The site on this Bacillota pyridoxamine 5'-phosphate oxidase family protein poses a mixed chemical problem. It offers nonpolar side chains to cover, a strand edge whose backbone needs hydrogen-bond partners, and a rim rich in lysine and arginine. All structures and binding outcomes described here were computed, not measured.

Target sequence: MRMTDEIKKLIGTLNPIPIATCDCEADEERKSSVNLIFVTFLKVYDDETLLIANNKFYKTMRNLNKNPNVSIALYNPDNNRSFQLKGKASVYLEGEIFEETVQWVQSGRPNINPQAAVLVHIEKIYSKAKRLVEQNGELTFVRGII

Starting binder sequence: GFDDDDDDDRFFERFFRMAARAIGAAIKDIRRNGLRVVGVTLDENPDPDDDPLDRFMRKNLKDLVKAALDIAKDDDDDDDQ

Here is the predicted structure of the unmutated complex.
Amino acid sequence: MRMTDEIKKLIGTLNPIPIATCDCEADEERKSSVNLIFVTFLKVYDDETLLIANNKFYKTMRNLNKNPNVSIALYNPDNNRSFQLKGKASVYLEGEIFEETVQWVQSGRPNINPQAAVLVHIEKIYSKAKRLVEQNGELTFVRGII
Amino acid sequence: GFDDDDDDDRFFERFFRMAARAIGAAIKDIRRNGLRVVGVTLDENPDPDDDPLDRFMRKNLKDLVKAALDIAKDDDDDDDQ
């Protein structure tokens, strides 16, 4: 799902950003818990992807290893719009994306050694009861779509 | 920017609302998959004394969970007039 220019700008402005993940305990008791983390190193990677540095992920990392689903909420105080982003996380412990992430983090905070890079591919974007859709090259928030 | 106590309070309140929405959406997804939500946690913070936002969120965790449950229950299309 392609992000709007407003959402991309908002991500570049907000610090930190809250991210929710959940565990995967469906097999035995059909129970799940939500875990929240406050992320300071999060940026737009491309039109459909966010890059997150994992500097101090504990339960969040355990969750993502079993359940890649992430929920991200944004608020624009200038117009009081709120957005919900839902996506899938991919975790990188080495390689080009990881090294790019280390350089990015250390350019701002030289003493931080990220443990992982996380790419979040955005699947769904909501503003209240409307879902973002792309039709004829235009992004529009539309009611009645799950 | 400048350190300003009024700006911090407004930021903390905005962050609380964003966090509640993120949790509420996760709760909706859990319930859509036929699962029961049994807990809401904040991830571990090894240095909580140096993180005023983290302390604020932990102090208000009960209210945060209540707000998130209300959001997860609610599909309201309230139009703010």
């Amino acid at each position: 799902m392609r992000m709007t220019d407003e959402i991309k700008k908002l991500i570049g402005t907000l610090n930190p950003i809250p991210i929710a993940t959940c565990d995967c305990e469906a097999d035995e008791e059909r129970k799940s818990s939500v875990n929240l983390i406050f992320v300071t190193f999060l940026k737009v990677y491309d039109d459909e992807t966010l890059l997150i540095a994992n500097n101090k992920f504990y339960k969040t990392m355990r969750n993502l290893n079993k359940n890649p689903n992430v929920s991200i909420a944004l608020y624009n105080p200038d117009n009081n719009r709120s957005f919900q982003l839902k996506g899938k996380a991919s975790v990188y412990l080495e390689g080009e994306i990881f090294e790019e992430t280390v350089q990015w983090v250390q350019s701002g905070r030289p003493n931080i050694n990220p443990q992982a890079a996380v790419l979040v591919h955005i699947e769904k974007i909501y503003s209240k009861a409307k879902r973002l859709v792309e039709q004829n090259g235009e992004l529009t928030f539309v009611r009645g779509i799950i | 920017g400048f350190d300003d106590d009024d700006d911090d309070d407004r930021f903390f309140e905005r962050f609380f609302r964003m966090a509640a929405r993120a949790i509420g959406a996760a709760i909706k997804d859990i319930r859509r998959n036929g699962l029961r939500v049994v807990g809401v946690t904040l991830d571990e913070n090894p240095d909580p004394d140096d993180d005023p936002l983290d302390r604020f969120m932990r102090k208000n965790l009960k209210d945060l969970v209540k707000a998130a449950l209300d959001i997860a229950k609610d599909d309201d299309d309230d139009d703010d007039q």

The binder, an 81-residue minibinder, laid its first helix across the target's sheet and paired a short strand with the target's Val34 to Leu36. A second helix and an acidic tail followed. Each mutant was made from the best design so far and compared with it. Residues belong to the binder unless identified as the target's.

## Mutant 1: positions 33, 43 and 78

Asn33Arg, Asp43Glu and Asp78Asn were together predicted to be neutral, so the starting design stayed. Arg33 gained a backbone hydrogen bond to target Arg30. On the strand, the longer Glu43 preserved aspartate's hydrogen bonds to the backbone of target Tyr58, Lys59 and Thr60, while Asn78 remained marginal in the tail.

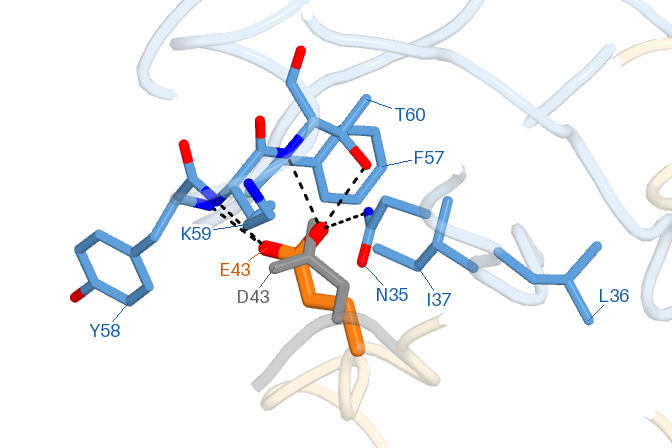
Asp43Glu near target Asn35 and Tyr58 to Thr60, with the old side chain gray, the new one orange and target residues blue. Throughout, dashed lines are the polar contacts of just the one model drawn; only those that persist from model to model count as bonds in the text.

## Mutant 2: positions 15 and 39

With Phe15Gln and Gly39Leu, the design ranked far lower. In the first helix, Phe15 had covered target Pro16, Ile17, Pro18 and Phe38; glutamine held only Pro16. Leu39 kept its backbone pairing and added contact with target Ser33. Stripping an aromatic ring from a nonpolar patch was a plausible cost.

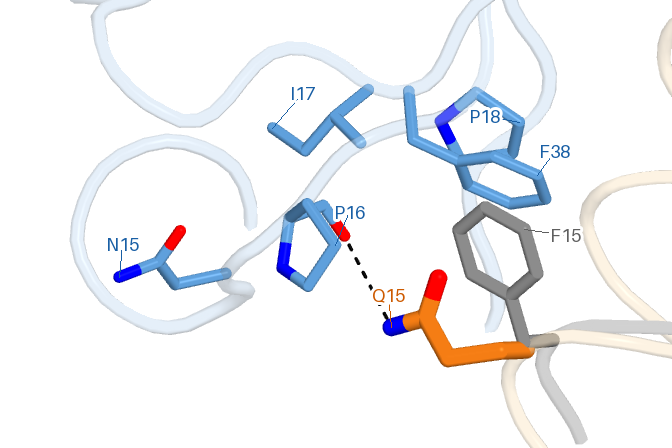
Phe15Gln beside target Pro16, Pro18 and Phe38.

## Mutant 3: positions 33, 43 and 77

Asn33Arg, Asp43Glu and Asp77Phe ranked higher and were carried forward. The first two behaved as in mutant 1. Asp77 had lacked a stable partner, whereas Phe77 rested against target Gln84, as did neighboring Asp78. The comparison with mutant 1 suggested that the ring helped secure the tail, although retaining Asp78 may also have mattered.

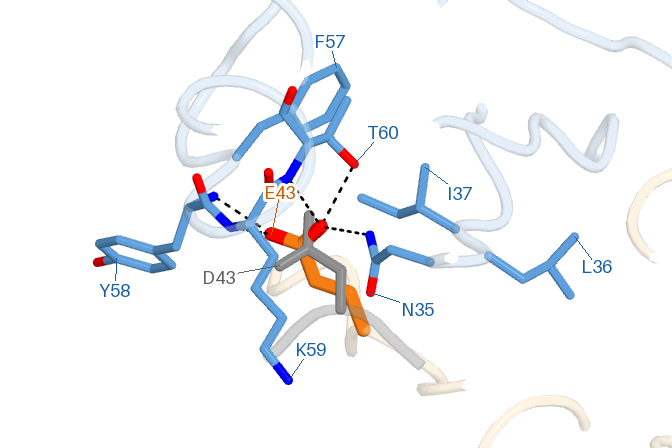
Asp43Glu with target Asn35, Ile37 and Phe57 to Thr60.

## Mutant 4: positions 26, 27 and 30

Ala26Glu, Ile27Thr and Ile30Val were predicted to be strongly deleterious, and the complex could not be modelled reliably. On the first helix, Ala26 had sat against target Val34, Ile27 had grazed it, and Ile30 had met target Cys22 and Ser32. Adding charge while trimming nonpolar side chains probably suited this close fit poorly.

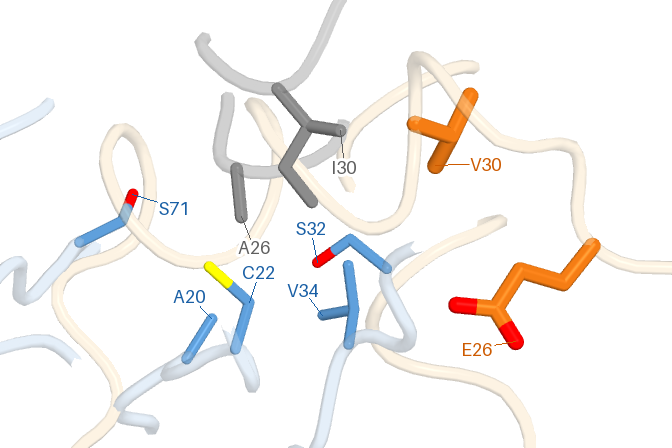
Ile30Val and Ala26Glu laid onto the earlier pose, near target Cys22, Ser32 and Val34.

## Mutant 5: positions 15, 29 and 40

The combination of Phe15Tyr, Asp29Trp and Val40Trp ranked much lower. Tyr15 retained target Pro16 and Phe38 and added hydrogen bonds, and Trp40 leaned on target Val34. Trp29, however, exchanged a salt bridge with target Lys86 for contact with target Asn69. The lost charge pair or the added bulk may have been responsible.

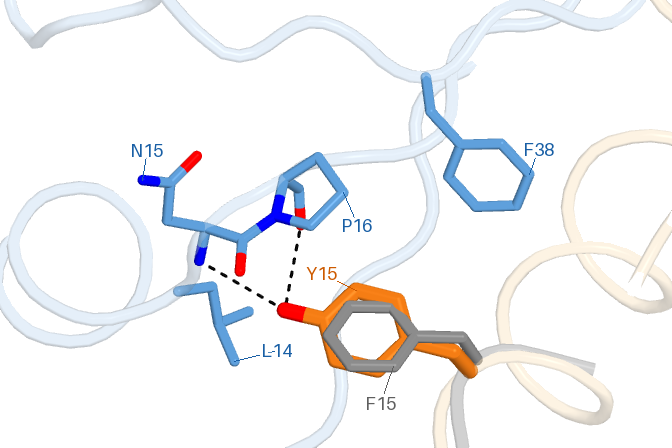
Phe15Tyr beside target Asn15, Pro16 and Phe38.

## Mutant 6: positions 23 and 53

Ile23Phe with Leu53Met also fell far down the ranking. Ile23 had spanned target Val34 and Leu36, but phenylalanine reached only Leu36. In the second helix, Met53 lost leucine's hold on target Pro16 and Phe38. Both replacements were nonpolar, suggesting that shape mattered too.

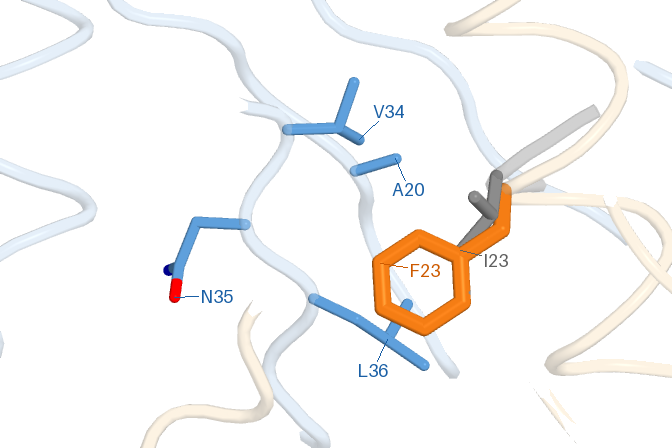
Ile23Phe near target Val34 and Leu36.

## Mutant 7: positions 14 and 33

The prediction for Arg14Tyr and Arg33Lys was neutral, and neither was kept. Tyr14 extended the first helix's contact from target Tyr75 to Pro77, while Lys33 gave up the backbone hydrogen bond to target Arg30. Either both positions were tolerant or the effects cancelled.

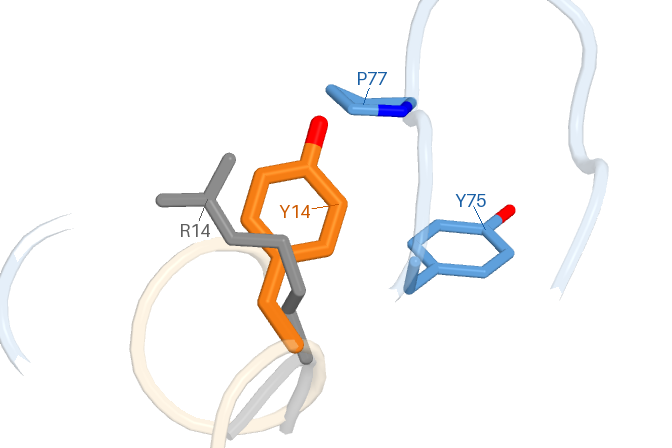
Arg14Tyr beside target Tyr75 and Pro77.

## Mutant 8: positions 42 and 57

Leu42Glu and Met57Ile proved strongly deleterious in the prediction. Ile57 still met target Phe38, but Glu42 lost the strand's packing against target Leu36. A carboxylate is costly to shield from water beside a leucine, making it the likelier cause.

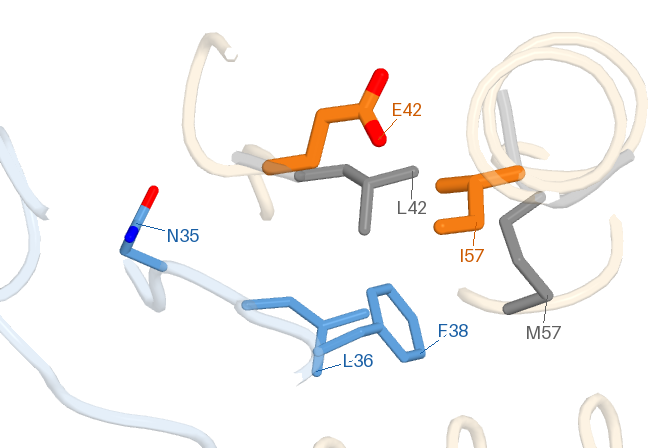
Leu42Glu and Met57Ile near target Leu36 and Phe38.

## Mutant 9: positions 50 and 81

Asp50Asn and Gln81Asn were predicted to be beneficial and joined the best design so far. Previously without a stable partner, position 50 now brushed target Pro16, Phe38 and Thr40. Terminal Asn81 kept backbone pairing with target Ile145 but not Gly144. Asp49 gained a salt bridge to target Arg109, and Glu43 and Pro46 reached target Phe57. Removing a charge near nonpolar surface may have let the second helix settle, though neither edit was tested alone.

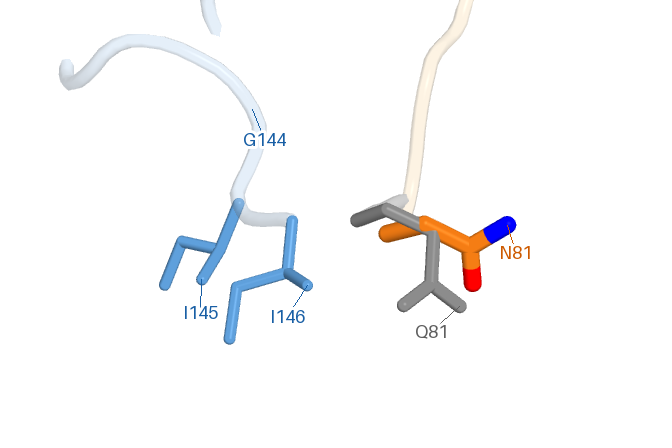
Gln81Asn alongside target Gly144, Ile145 and Ile146.

## Mutant 10: positions 30, 39 and 49

Ile30Ala, Gly39Ala and Asp49Glu ranked lower. Alanine surrendered most of Ile30's contact with target Cys22 and Ser32, and Glu49, despite its charge, lost the salt bridge to target Arg109. Ala39 still paired with target Val34. Side-chain reach seemed to matter in both helices.

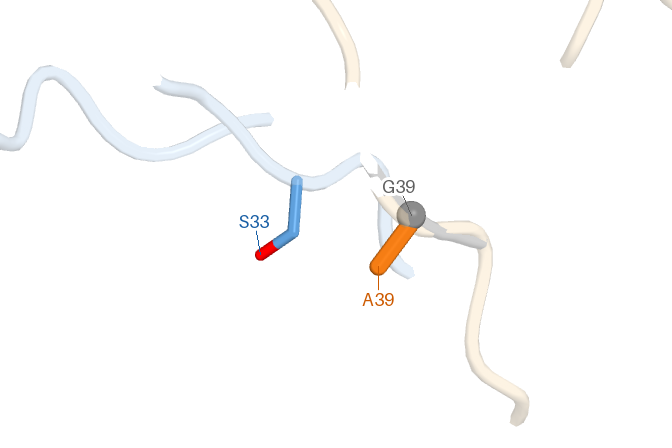
Gly39Ala beside target Ser33.

## Mutant 11: positions 22, 36 and 76

A deleterious effect was predicted for Ala22Ser, Arg36Trp and Asp76Pro. Ser22 added a hydrogen bond to the backbone of target Ala73, and Trp36 replaced a like-charge encounter with target Lys31 by packing. But Pro76 lost target Ala129, and Phe77 and Asp78 left target Gln84, so a disturbed tail may have outweighed those gains.

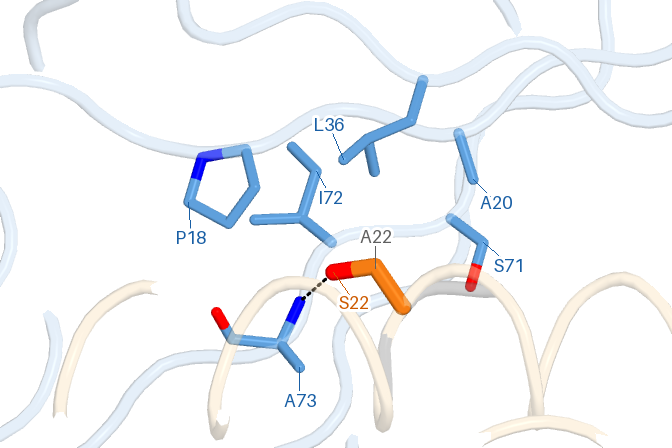
Ala22Ser near target Ser71 and Ala73.

## Mutant 12: positions 17, 49 and 79

Arg17Ile, Asp49Glu and Asp79Arg ranked far lower, with no dependable binding pose. Arg17 had only grazed target Tyr75, whereas Asp49 had paired with target Arg109. Asp79 had lain near target Arg131, so reversing its charge may have introduced repulsion.

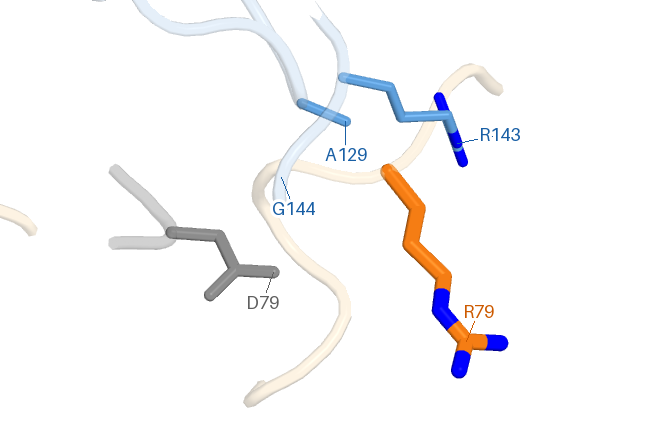
Asp79Arg laid onto the earlier pose, near target Ala129, Arg143 and Gly144.

## Mutant 13: positions 34 and 36

Gly34Ala and Arg36Glu were predicted to be highly deleterious, again leaving the pose uncertain. In the loop after the first helix, Arg36 had paired its backbone with target Arg30 and Ser32. Glutamate might have been expected to suit nearby target Lys31, so the contacts offered no explanation. Perhaps the turn needed glycine's flexibility.

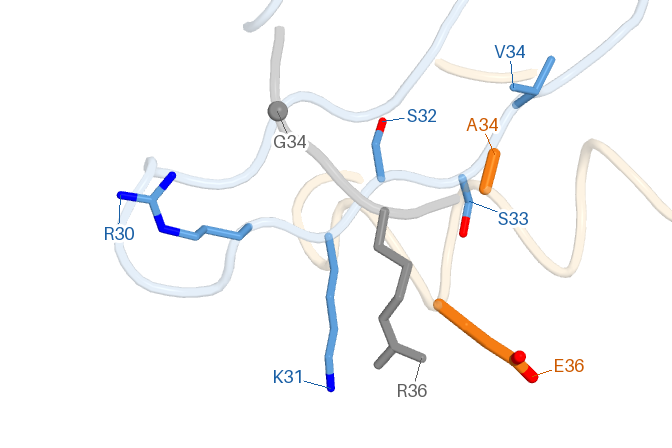
Arg36Glu and Gly34Ala laid onto the earlier pose, beside target Arg30 to Val34.

## Mutant 14: positions 22, 35 and 50

The mutant carrying Ala22Ile, Leu35Tyr and Asn50Gln ranked lower, although each new side chain touched more of the target. Ile22 pressed on target Ala20 and Ser71 to Ala73, but lost alanine's backbone hydrogen bond to Ser71. Tyr35 added target Cys24 and Ser32, and Gln50 leaned on target Pro16 and Thr40. Asp29 stopped packing against target Lys86, hinting that extra bulk had shifted the helix.

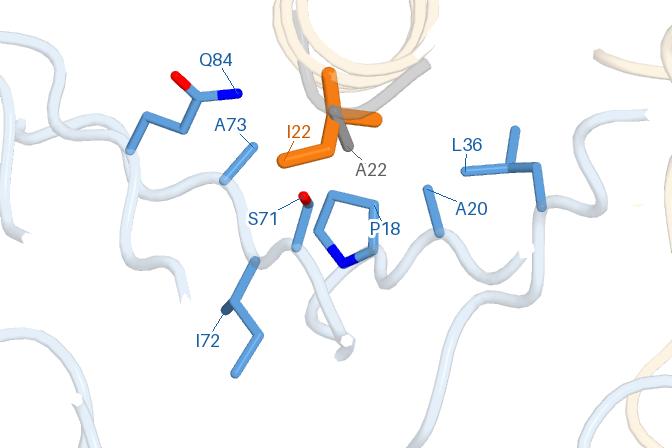
Ala22Ile among target Ala20, Ser71 and Ala73.

## Mutant 15: positions 15 and 41

Phe15Met with Thr41Ile ranked far lower and yielded no trustworthy pose. The edits removed the ring covering target Pro16 and Phe38, along with the hydroxyl of a strand residue that had hydrogen-bonded to target Val34 and Asn35. Either loss could have mattered.

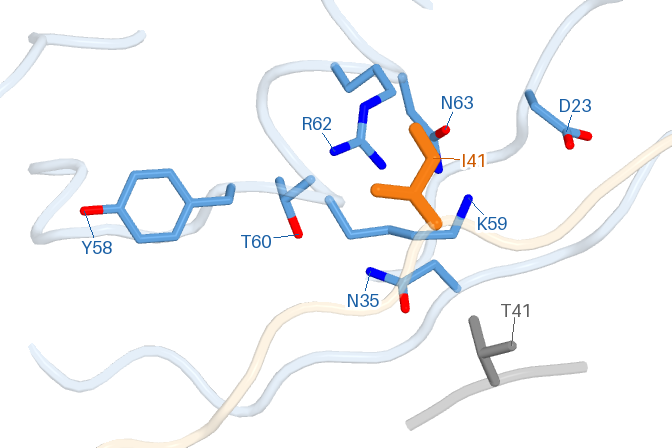
Thr41Ile laid onto the earlier pose, near target Asn35 and Thr60.

## Mutant 16: positions 18, 23 and 38

Met18Val, Ile23Leu and Val38His left the ranking essentially unchanged and were not adopted. Val18 retained target Pro18 and Ala73 to Tyr75, and Leu23 still spanned target Val34 and Leu36. In the loop, His38 added a hydrogen bond to target Ser33. Aliphatic exchanges that preserved their partners appeared to be tolerated.

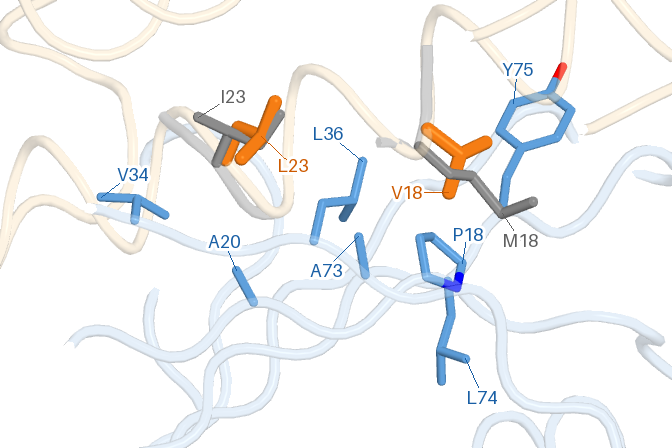
Met18Val and Ile23Leu against target Pro18, Val34, Leu36 and Tyr75.

## Mutant 17: positions 42 and 50

Leu42Phe and Asn50Arg were predicted to be deleterious. Phe42 reached target Phe38 as well as Leu36, and Arg50 lay against target Pro16. Meanwhile Met18 lost target Ala73 and Pro46 lost target Phe57, so the larger side chains may have displaced other contacts.

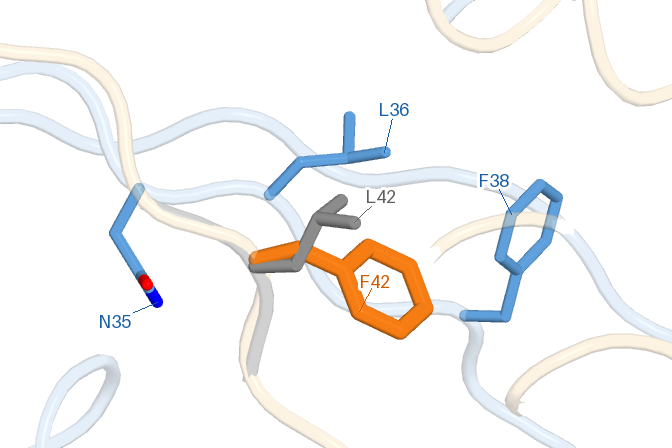
Leu42Phe beside target Leu36 and Phe38.

## Mutant 18: positions 36, 43 and 78

The ranking dropped steeply with Arg36Ala, Glu43Ser and Asp78Phe. Ala36 kept its backbone pairing, but Ser43 no longer reached the backbone of target Tyr58 to Thr60. Phe78 forfeited a hydrogen bond to target Gln84 and a salt bridge to target Lys86. Losing these well-placed carboxylates probably contributed.

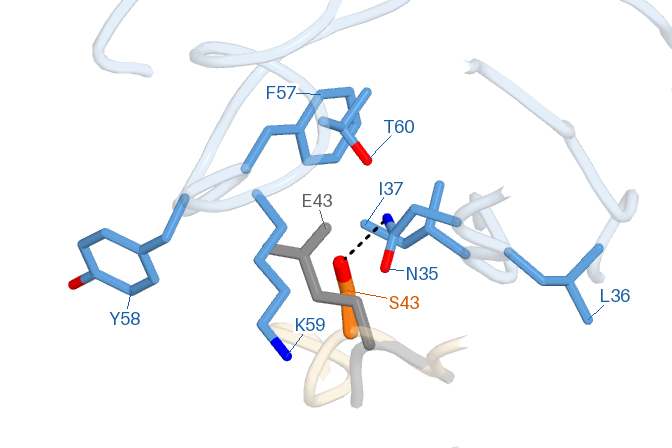
Glu43Ser near target Asn35 and Tyr58 to Thr60.

## Mutant 19: positions 18, 43 and 44

Met18Ile, Glu43Asp and Glu44Arg came out neutral in the prediction and were not kept. Ile18 preserved methionine's partners, and Asp43 still hydrogen-bonded to target Asn35, Lys59 and Thr60. Position 44, formerly just brushing target Ile37, now met target Lys56 and Tyr58. Either acid appeared to serve at position 43.

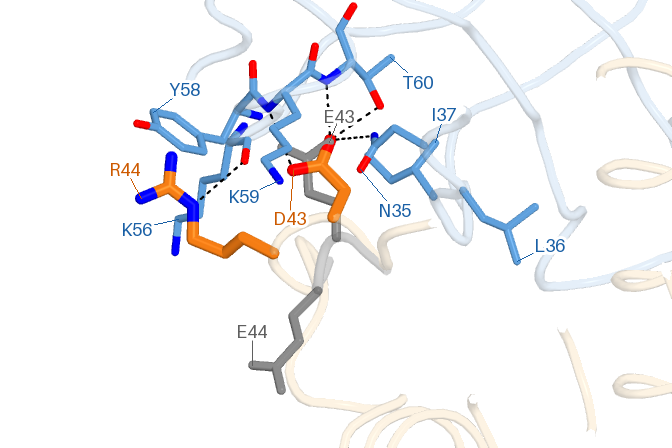
Glu43Asp and Glu44Arg near target Asn35, Lys56, Tyr58 and Thr60.

## What this target wants from a binder

The best design overall was mutant 9, combining Asn33Arg, Asp43Glu, Asp77Phe, Asp50Asn and Gln81Asn. It ranked higher than the start, with a confidently predicted interface.

Final binder sequence: GFDDDDDDDRFFERFFRMAARAIGAAIKDIRRRGLRVVGVTLEENPDPDNDPLDRFMRKNLKDLVKAALDIAKDDDFDDDN

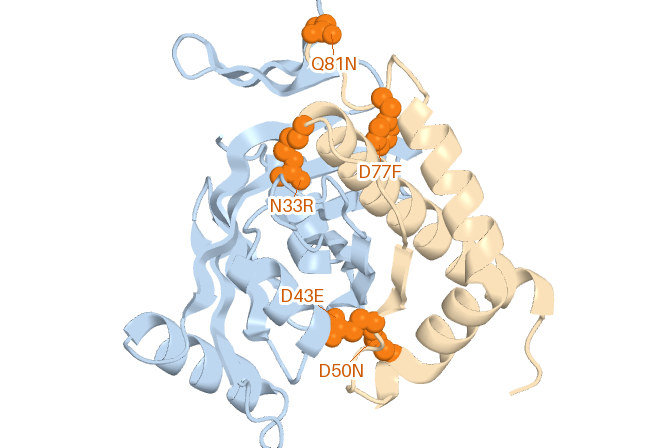
The final complex, with the target pale blue, the binder pale orange and side chains that differ from the start as orange spheres.

Because edits came in groups, preferences at single positions remained inferences. The predictions favored a closely fitted nonpolar face: phenylalanine at 15 over target Pro16 and Phe38, aliphatic side chains at 18 and 23, alanine at 22 and 26, isoleucine at 30, and leucine at 42 and 53. They also favored backbone pairing along target Ser32 to Leu36, with glycines at 34 and 39, threonine at 41, and either acid at 43 facing the backbone at target Lys59 and Thr60.

Around the rim, the favored design placed aspartates at 29 and 78 against target Lys86 and at 49 against target Arg109, with uncharged Asn50 near the nonpolar patch and Phe77 on target Gln84. The predictions argued against putting charge into the nonpolar face, removing paired carboxylates, or adding bulk where the fit was already close, even when it brought new contacts.